# Single and paired changes in a nanobody against riboflavin synthase

The target was riboflavin synthase from Marinimicrobia bacterium.

Target sequence: MFTGIVQGIGKIDSVKKCDKSIKLAVTAGSFLDGTSVGDSISINGVCLTVTSVDNKIFNADVVLETINKTNLKYLSVGDNVNLEKAMSASSRFDGHIVQGHIEGTGLVVKIIKEEENFIVKIKISDDLLKYCIHKGSIAINGVSLTIARIEENIIDIWIIPHTLSHTTFGLISTNDIVNIETDIIAKYVEKMLIKQK

Starting nanobody, numbered sequentially: QVQLQESGGGLVQAGGSLRLSCAASGITISGYKMAWYRQTPGKQRERIAIIYEFDRTDYVDSVKGRFTISRDDAKNTMYLQMNSLIPEDTAVYYCNLRFFIGGEQLEFWGRGTQVTVSS

The predicted pose of the binder on its target:
Amino acid sequence: MFTGIVQGIGKIDSVKKCDKSIKLAVTAGSFLDGTSVGDSISINGVCLTVTSVDNKIFNADVVLETINKTNLKYLSVGDNVNLEKAMSASSRFDGHIVQGHIEGTGLVVKIIKEEENFIVKIKISDDLLKYCIHKGSIAINGVSLTIARIEENIIDIWIIPHTLSHTTFGLISTNDIVNIETDIIAKYVEKMLIKQK
Amino acid sequence: QVQLQESGGGLVQAGGSLRLSCAASGITISGYKMAWYRQTPGKQRERIAIIYEFDRTDYVDSVKGRFTISRDDAKNTMYLQMNSLIPEDTAVYYCNLRFFIGGEQLEFWGRGTQVTVSS
Repeated sequence: MFTGIVQGIGKIDSVKKCDKSIKLAVTAGSFLDGTSVGDSISINGVCLTVTSVDNKIFNADVVLETINKTNLKYLSVGDNVNLEKAMSASSRFDGHIVQGHIEGTGLVVKIIKEEENFIVKIKISDDLLKYCIHKGSIAINGVSLTIARIEENIIDIWIIPHTLSHTTFGLISTNDIVNIETDIIAKYVEKMLIKQK
Repeated sequence: QVQLQESGGGLVQAGGSLRLSCAASGITISGYKMAWYRQTPGKQRERIAIIYEFDRTDYVDSVKGRFTISRDDAKNTMYLQMNSLIPEDTAVYYCNLRFFIGGEQLEFWGRGTQVTVSS
């Protein structure tokens, strides 16, 4: 379980493509303090298991299903990624409930700079859109954000300076592919509505 | 058709400066991230500078403070200003454009321009 509050920015050290998986090595520096093999780390919102950790670098394997659903397949050496450690029993709930189970991707179609903020417009599929609501929560590349506007298949996200400086949103560009996880609360509401008579 | 054309390479003495240009055609570069790579014989290409939308930039440590990436959207051209050149900067320099369209990642390279720094 995660909160969508990014704790560090990692840099891809290596990408090794295997038969049905990708092996990632990520430079993460002091973010890795206290990290052990078997721990869960979110990489751009994807929950992955640490397979090894050495000094400032950790490794994780990405299975085929995750490769197909996420932007992890597009990572190259030198690319930056958002990092978050899995919640502990004593963790604060500062964002929203984030599982680290990416449902699909969105396309950044426009970025508008407004003073110190960015407005990022993201095109998403109908399957994801049905779980989106004005002022609702959404995780994008592992960042807990509020949906400011919905128009057709495009959601508007307002990114404040703190988020720009502490996440890969500071480097976001038009035509980027971003990982999407919709708010799990919406899925429970849908299930409850199906059961109503 | 997207094409990238580098220019401005050549021979220069250590301590000197060069300005590389990358002219783009077939696409308007505004809003896309673009990068400079370099390659020495026997080594892999290394990304040394990148420019994002709104002229946000990043550099590898070996060139930080000496090289400046920029672009002119009106001229559809990216630049690399290289100051305080050292022999270790000798390489073929490539411009790069990478983006997604229709759910597919596309990547374009220039032909490269040689930079040789004499001691």

All structures and binding effects described here are computed predictions, and no nanobody was made or assayed.

## R to G at position 56

The first candidate changed R to G at position 56 in CDR2. The arginine had packed against target F118, G170 and L171 and hydrogen-bonded to the backbone of G170 and I172. Predicted binding was sharply reduced, and the starting design remained the baseline. No reliable complex emerged, probably because glycine has no side chain to supply these contacts.

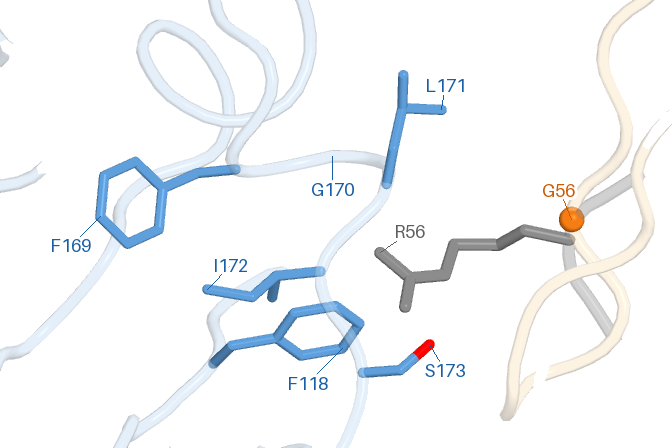
R to G at position 56 near target F118 and G170 to I172, with the old side chain gray, the new one orange and target residues blue. Here and below, any dashes link polar atoms that lie close in one sampled model; the text goes by what most predictions agree on, which may be fewer bonds.

## Y to L at position 32

This change replaced a CDR1 tyrosine that only grazed target N175. The candidate was predicted to bind better and became the baseline. The leucine made no persistent contact with the target, so the contacts did not explain the gain.

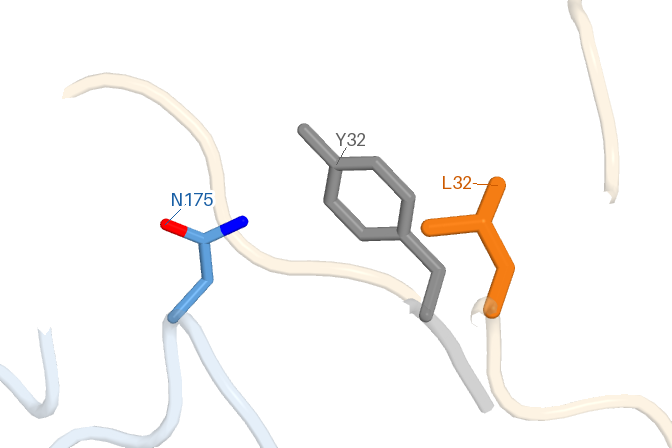
Y to L at position 32, beside target N175.

## E to R at position 53 and F to Y at position 100

In CDR2, E53 had packed against target S173 and hydrogen-bonded to T174, including its backbone. In CDR3, F100 had rested on target Y74 and I177. The candidate was far inferior by the score and was discarded. Its binding mode was uncertain. Arginine cannot accept hydrogen bonds as glutamate does, a plausible cause, although the added hydroxyl at position 100 may also have contributed.

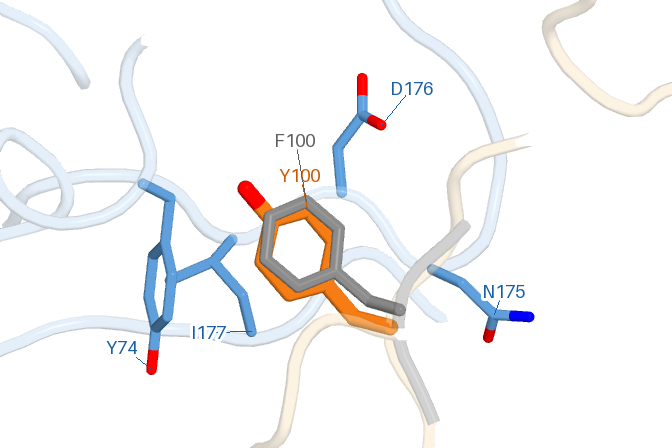
F to Y at position 100, with target Y74 and N175 to I177.

## Y to N at position 52 and F to Y at position 54

Both changes lay in CDR2, where Y52 had packed against target L171 and F54 against target I111 and F118. Predicted binding was essentially unchanged, and the baseline was kept.

The new N52 hydrogen-bonded to the backbone of target I172, while Y54 preserved the ring's packing and added a bond to the I111 backbone. Nanobody K33, I50 and E53 also gained contacts, but R56 lost those with target L171 and I172. Gains and losses apparently balanced.

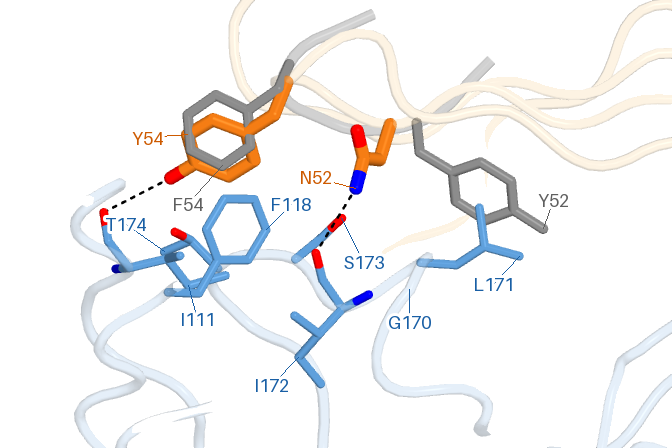
Y to N at position 52 and F to Y at position 54, near target I111, F118, L171 and I172.

## R to E at position 56

This change reversed the charge of the residue that bonded to the backbone of target G170 and I172. The candidate was predicted to bind much worse and was dropped. It could not be placed reliably on the target. Backbone carbonyls need a hydrogen-bond donor, which glutamate presumably failed to provide.

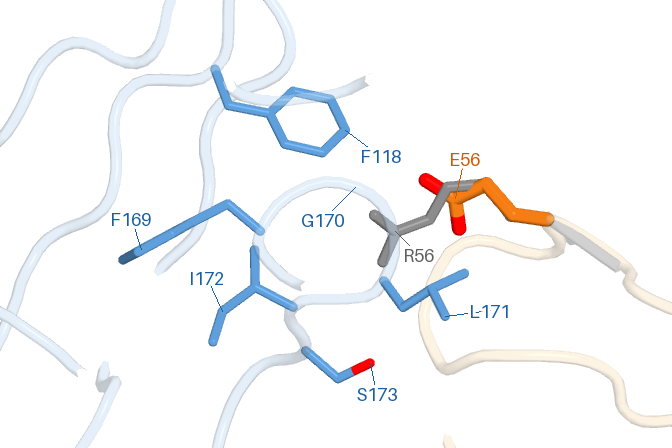
R to E at position 56, laid onto the earlier pose near target G170 to I172.

## Y to Q at position 52 and R to S at position 56

Both original residues had packed against target L171, and R56 had also bonded to the neighboring backbone. Predicted binding fell steeply, so neither change was kept. The model gave no dependable arrangement. Serine was probably too short to replace arginine, while the effect of glutamine could not be separated.

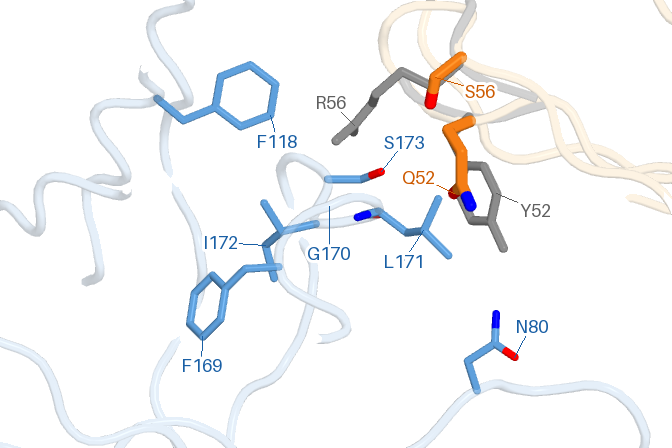
Y to Q at position 52 and R to S at position 56, laid onto the earlier pose around target L171.

## R to F at position 56

Here an aromatic ring replaced the arginine that lay against target F118, G170 and L171. By the score, the candidate was markedly inferior, and the baseline stood. No credible docking was found, suggesting that nonpolar bulk could not substitute for the arginine's hydrogen bonds.

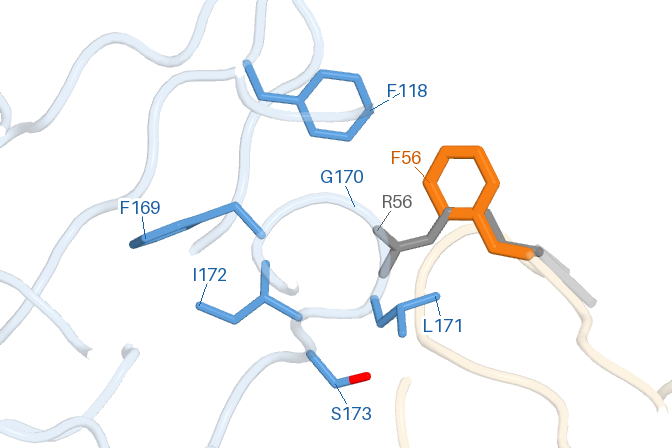
R to F at position 56, near target F118, G170 and L171.

## E to V at position 53

This candidate altered only the glutamate that contacted target S173 and T174. It was predicted to bind far worse and was set aside. The complex was poorly defined. Valine is short and nonpolar, so losing the hydrogen bonds to T174 was the likely cause.

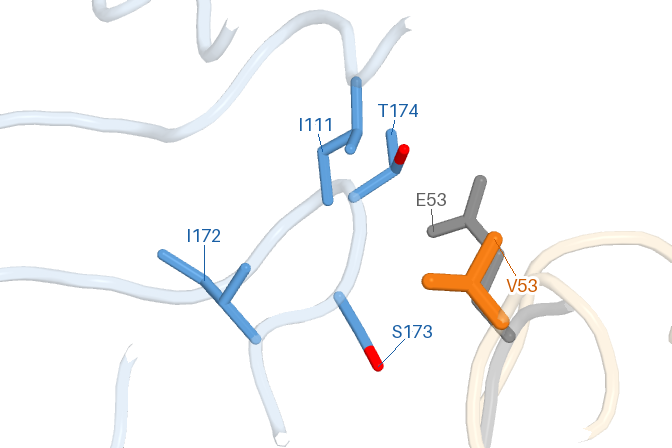
E to V at position 53, beside target S173 and T174.

## F to L at position 54 and R to W at position 56

F54 and R56 had both packed against target F118, with F54 also reaching I111 and R56 the G170 to I172 segment. Predicted binding was greatly reduced, and both changes were dropped. No trustworthy pose was obtained. Given the earlier results, losing arginine could have been sufficient, leaving leucine's effect unknown.

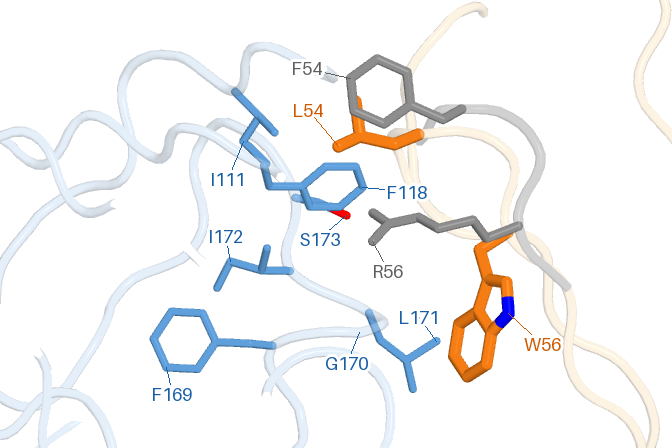
F to L at position 54 and R to W at position 56, laid onto the earlier pose near target I111, F118 and L171.

## E to L at position 53 and F to Y at position 54

E53 had hydrogen-bonded to target T174, and F54 had covered target I111 and F118. The candidate proved far inferior by the score and was not retained. Its placement was unresolved. Because Y54 had been tolerated alongside N52, the nonpolar leucine was the likelier cause.

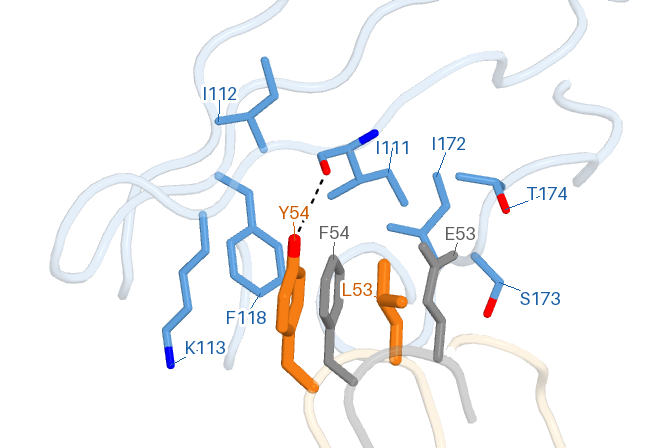
E to L at position 53 and F to Y at position 54, with target I111, F118 and T174.

## R to I at position 56 and R to T at position 98

R56 had engaged target F118 and G170 to I172. In CDR3, R98 had formed a hydrogen bond with target S76 and a salt bridge with D79. Much worse binding was predicted, and the baseline was retained. No convincing complex formed in the model. Threonine could not supply the salt bridge, but the change at position 56 might alone have explained the result.

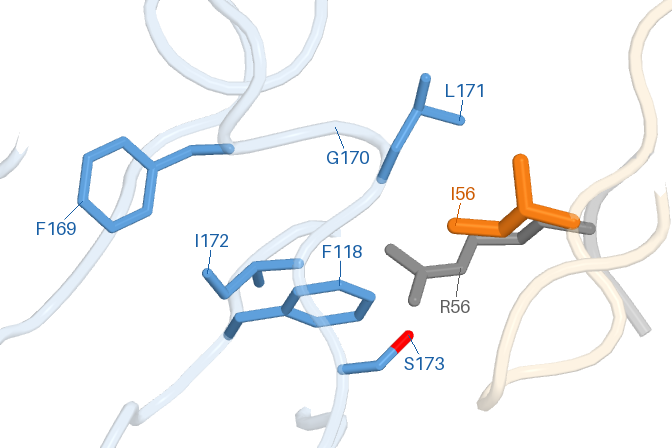
R to I at position 56, laid onto the earlier pose near target F118 and G170 to I172.

## D to E at position 58 and L to V at position 106

D58 in CDR2 had only brushed target K11 and N80, and L106 in CDR3 had no lasting target contact. Predicted binding was improved, and both changes entered the baseline.

E58 hydrogen-bonded to target N80 and packed against L171, whereas V106 made no consistent contact. Glutamate's extra methylene may have brought the carboxylate within reach, though neither change was made alone.

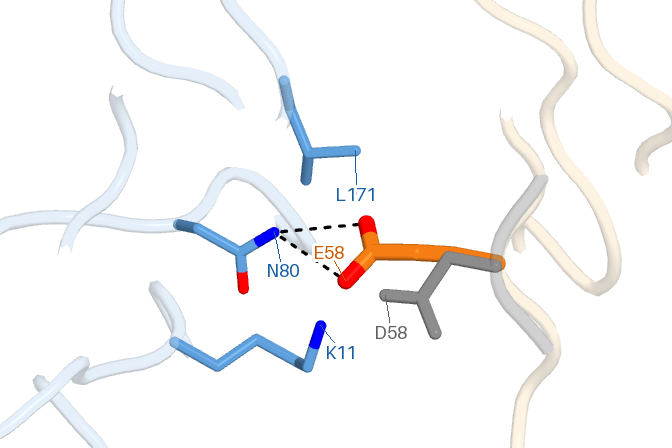
D to E at position 58, with target K11, N80 and L171.

## F to G at position 100

This change removed the CDR3 ring that packed against target Y74 and I177. The candidate was predicted to bind far better and became the baseline.

The G100 backbone made hydrogen bonds to target N175, including one to its backbone. Nanobody L32 gained packing against target N175, K33 packed against D176, and the E53 backbone bonded to S173. Glycine may have let the loop settle against this stretch of the target.

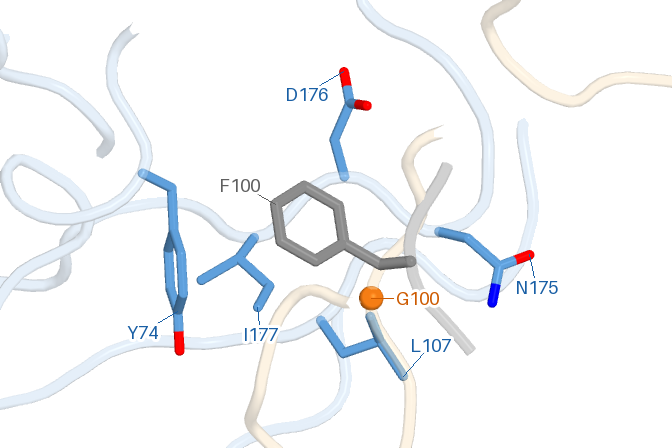
F to G at position 100, near target Y74, N175 and I177.

## E to H at position 107

Nanobody E107 in CDR3 had no stable contact with the target. The candidate was about equal by the score, and the change was not adopted.

The histidine lightly touched target S76, and nanobody F99 gained packing against N175. Meanwhile, K33 lost packing against target S173 and D176, and R98 lost a bond to the Y74 backbone. These shifts seemed to offset one another.

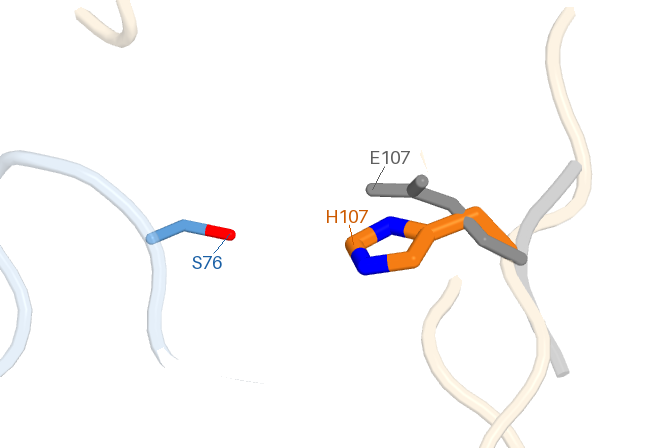
E to H at position 107, beside target S76.

## E to Y at position 58

This change replaced the glutamate that hydrogen-bonded to target N80. Predicted binding was strongly reduced, so E58 stayed.

The tyrosine packed against target L171 but lacked the N80 bond. Nanobody L32, K33 and R47 lost packing contacts, although E53 and F99 gained contacts. The site appeared to favor a long acidic side chain, consistent with the nearby target K11.

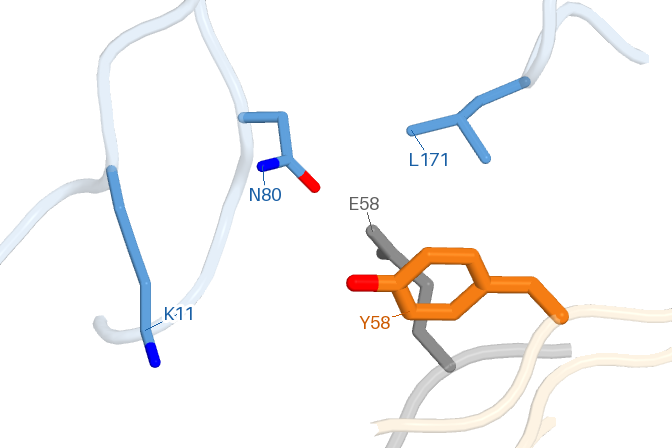
E to Y at position 58, with target K11, N80 and L171.

## G to F at position 100 and E to H at position 107

Nanobody G100 had bonded to target N175 through its backbone, while E107 had no regular partner. The candidate was superior by the score, and both changes were carried forward.

The restored F100 packed against target L107 and I177 and kept one backbone hydrogen bond to N175. Nanobody H107 grazed target S76, F99 packed against N175, and R98 lost its bonds to Y74 and S76.

Unlike the earlier phenylalanine, this one combined packing with the N175 bond, which may explain why removing and restoring the ring could both accompany gains. Histidine alone had been neutral, so the two positions may have been coupled, though the contacts did not show how.

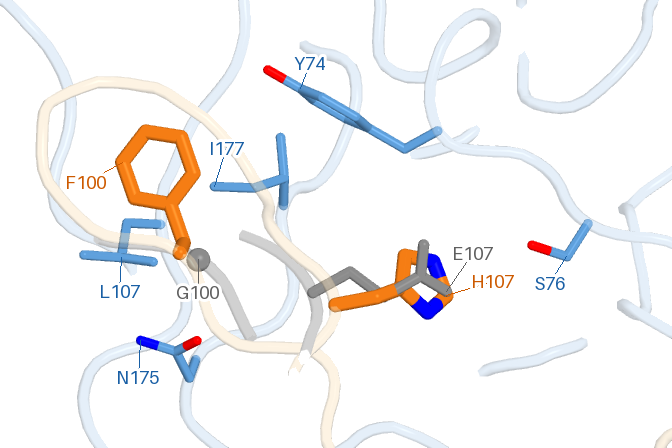
G to F at position 100 and E to H at position 107, near target S76, L107, N175 and I177.

## F to D at position 99

F99 in CDR3 had packed against target N175. The candidate was predicted to bind worse, and the baseline was kept.

The aspartate hydrogen-bonded to N175, and nanobody E58 and F100 gained some packing. However, F100 lost its backbone bond to N175, and E53 lost contact with target I111. The new bond may have displaced a more useful one.

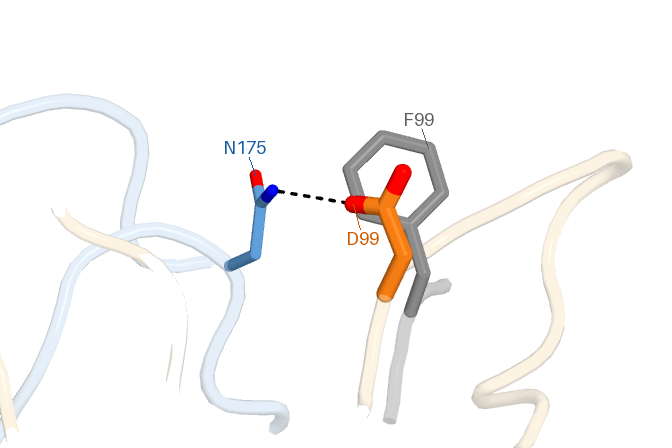
F to D at position 99, beside target N175.

## Final design and target preferences

The best design carried Y to L at position 32, D to E at position 58, L to V at position 106 and E to H at position 107. It was predicted to bind far better than the start, with a confidently modelled interface.

Final sequence: QVQLQESGGGLVQAGGSLRLSCAASGITISGLKMAWYRQTPGKQRERIAIIYEFDRTEYVDSVKGRFTISRDDAKNTMYLQMNSLIPEDTAVYYCNLRFFIGGEQVHFWGRGTQVTVSS

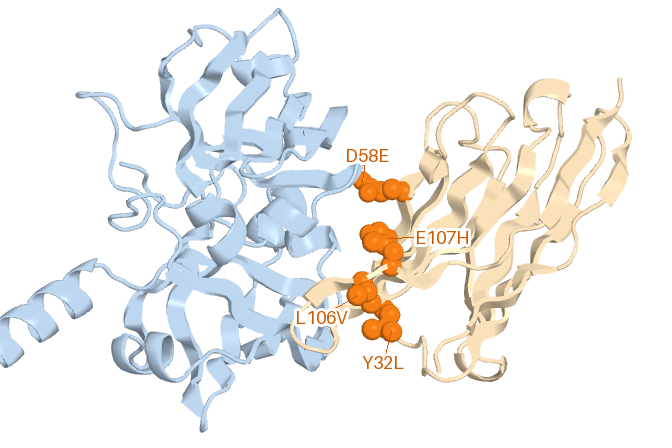
The final complex, with the target pale blue, the nanobody pale orange and side chains differing from the start as orange spheres.

The predictions favored a CDR2 fitted to target G170 through T174. Nanobody position 56 needed arginine, a long donor reaching the G170 and I172 backbone, and position 53 needed glutamate to bond with T174. Every candidate replacing either was predicted to bind far worse. At position 58, glutamate reached target N80 and, in the final model, formed a salt bridge with K11.

Aromatic residues at positions 52 and 54 covered target L171 and the I111, K113 and F118 patch, although N52 with Y54 was tolerated. Nanobody K33 paired with target D176, and R47 and R98 with D79, but none was varied alone. In CDR3, the predictions favored a backbone bond from position 100 to target N175, made by glycine or, better, by phenylalanine alongside H107. They argued against replacing R56 or E53, and against tyrosine at position 58 or aspartate at position 99.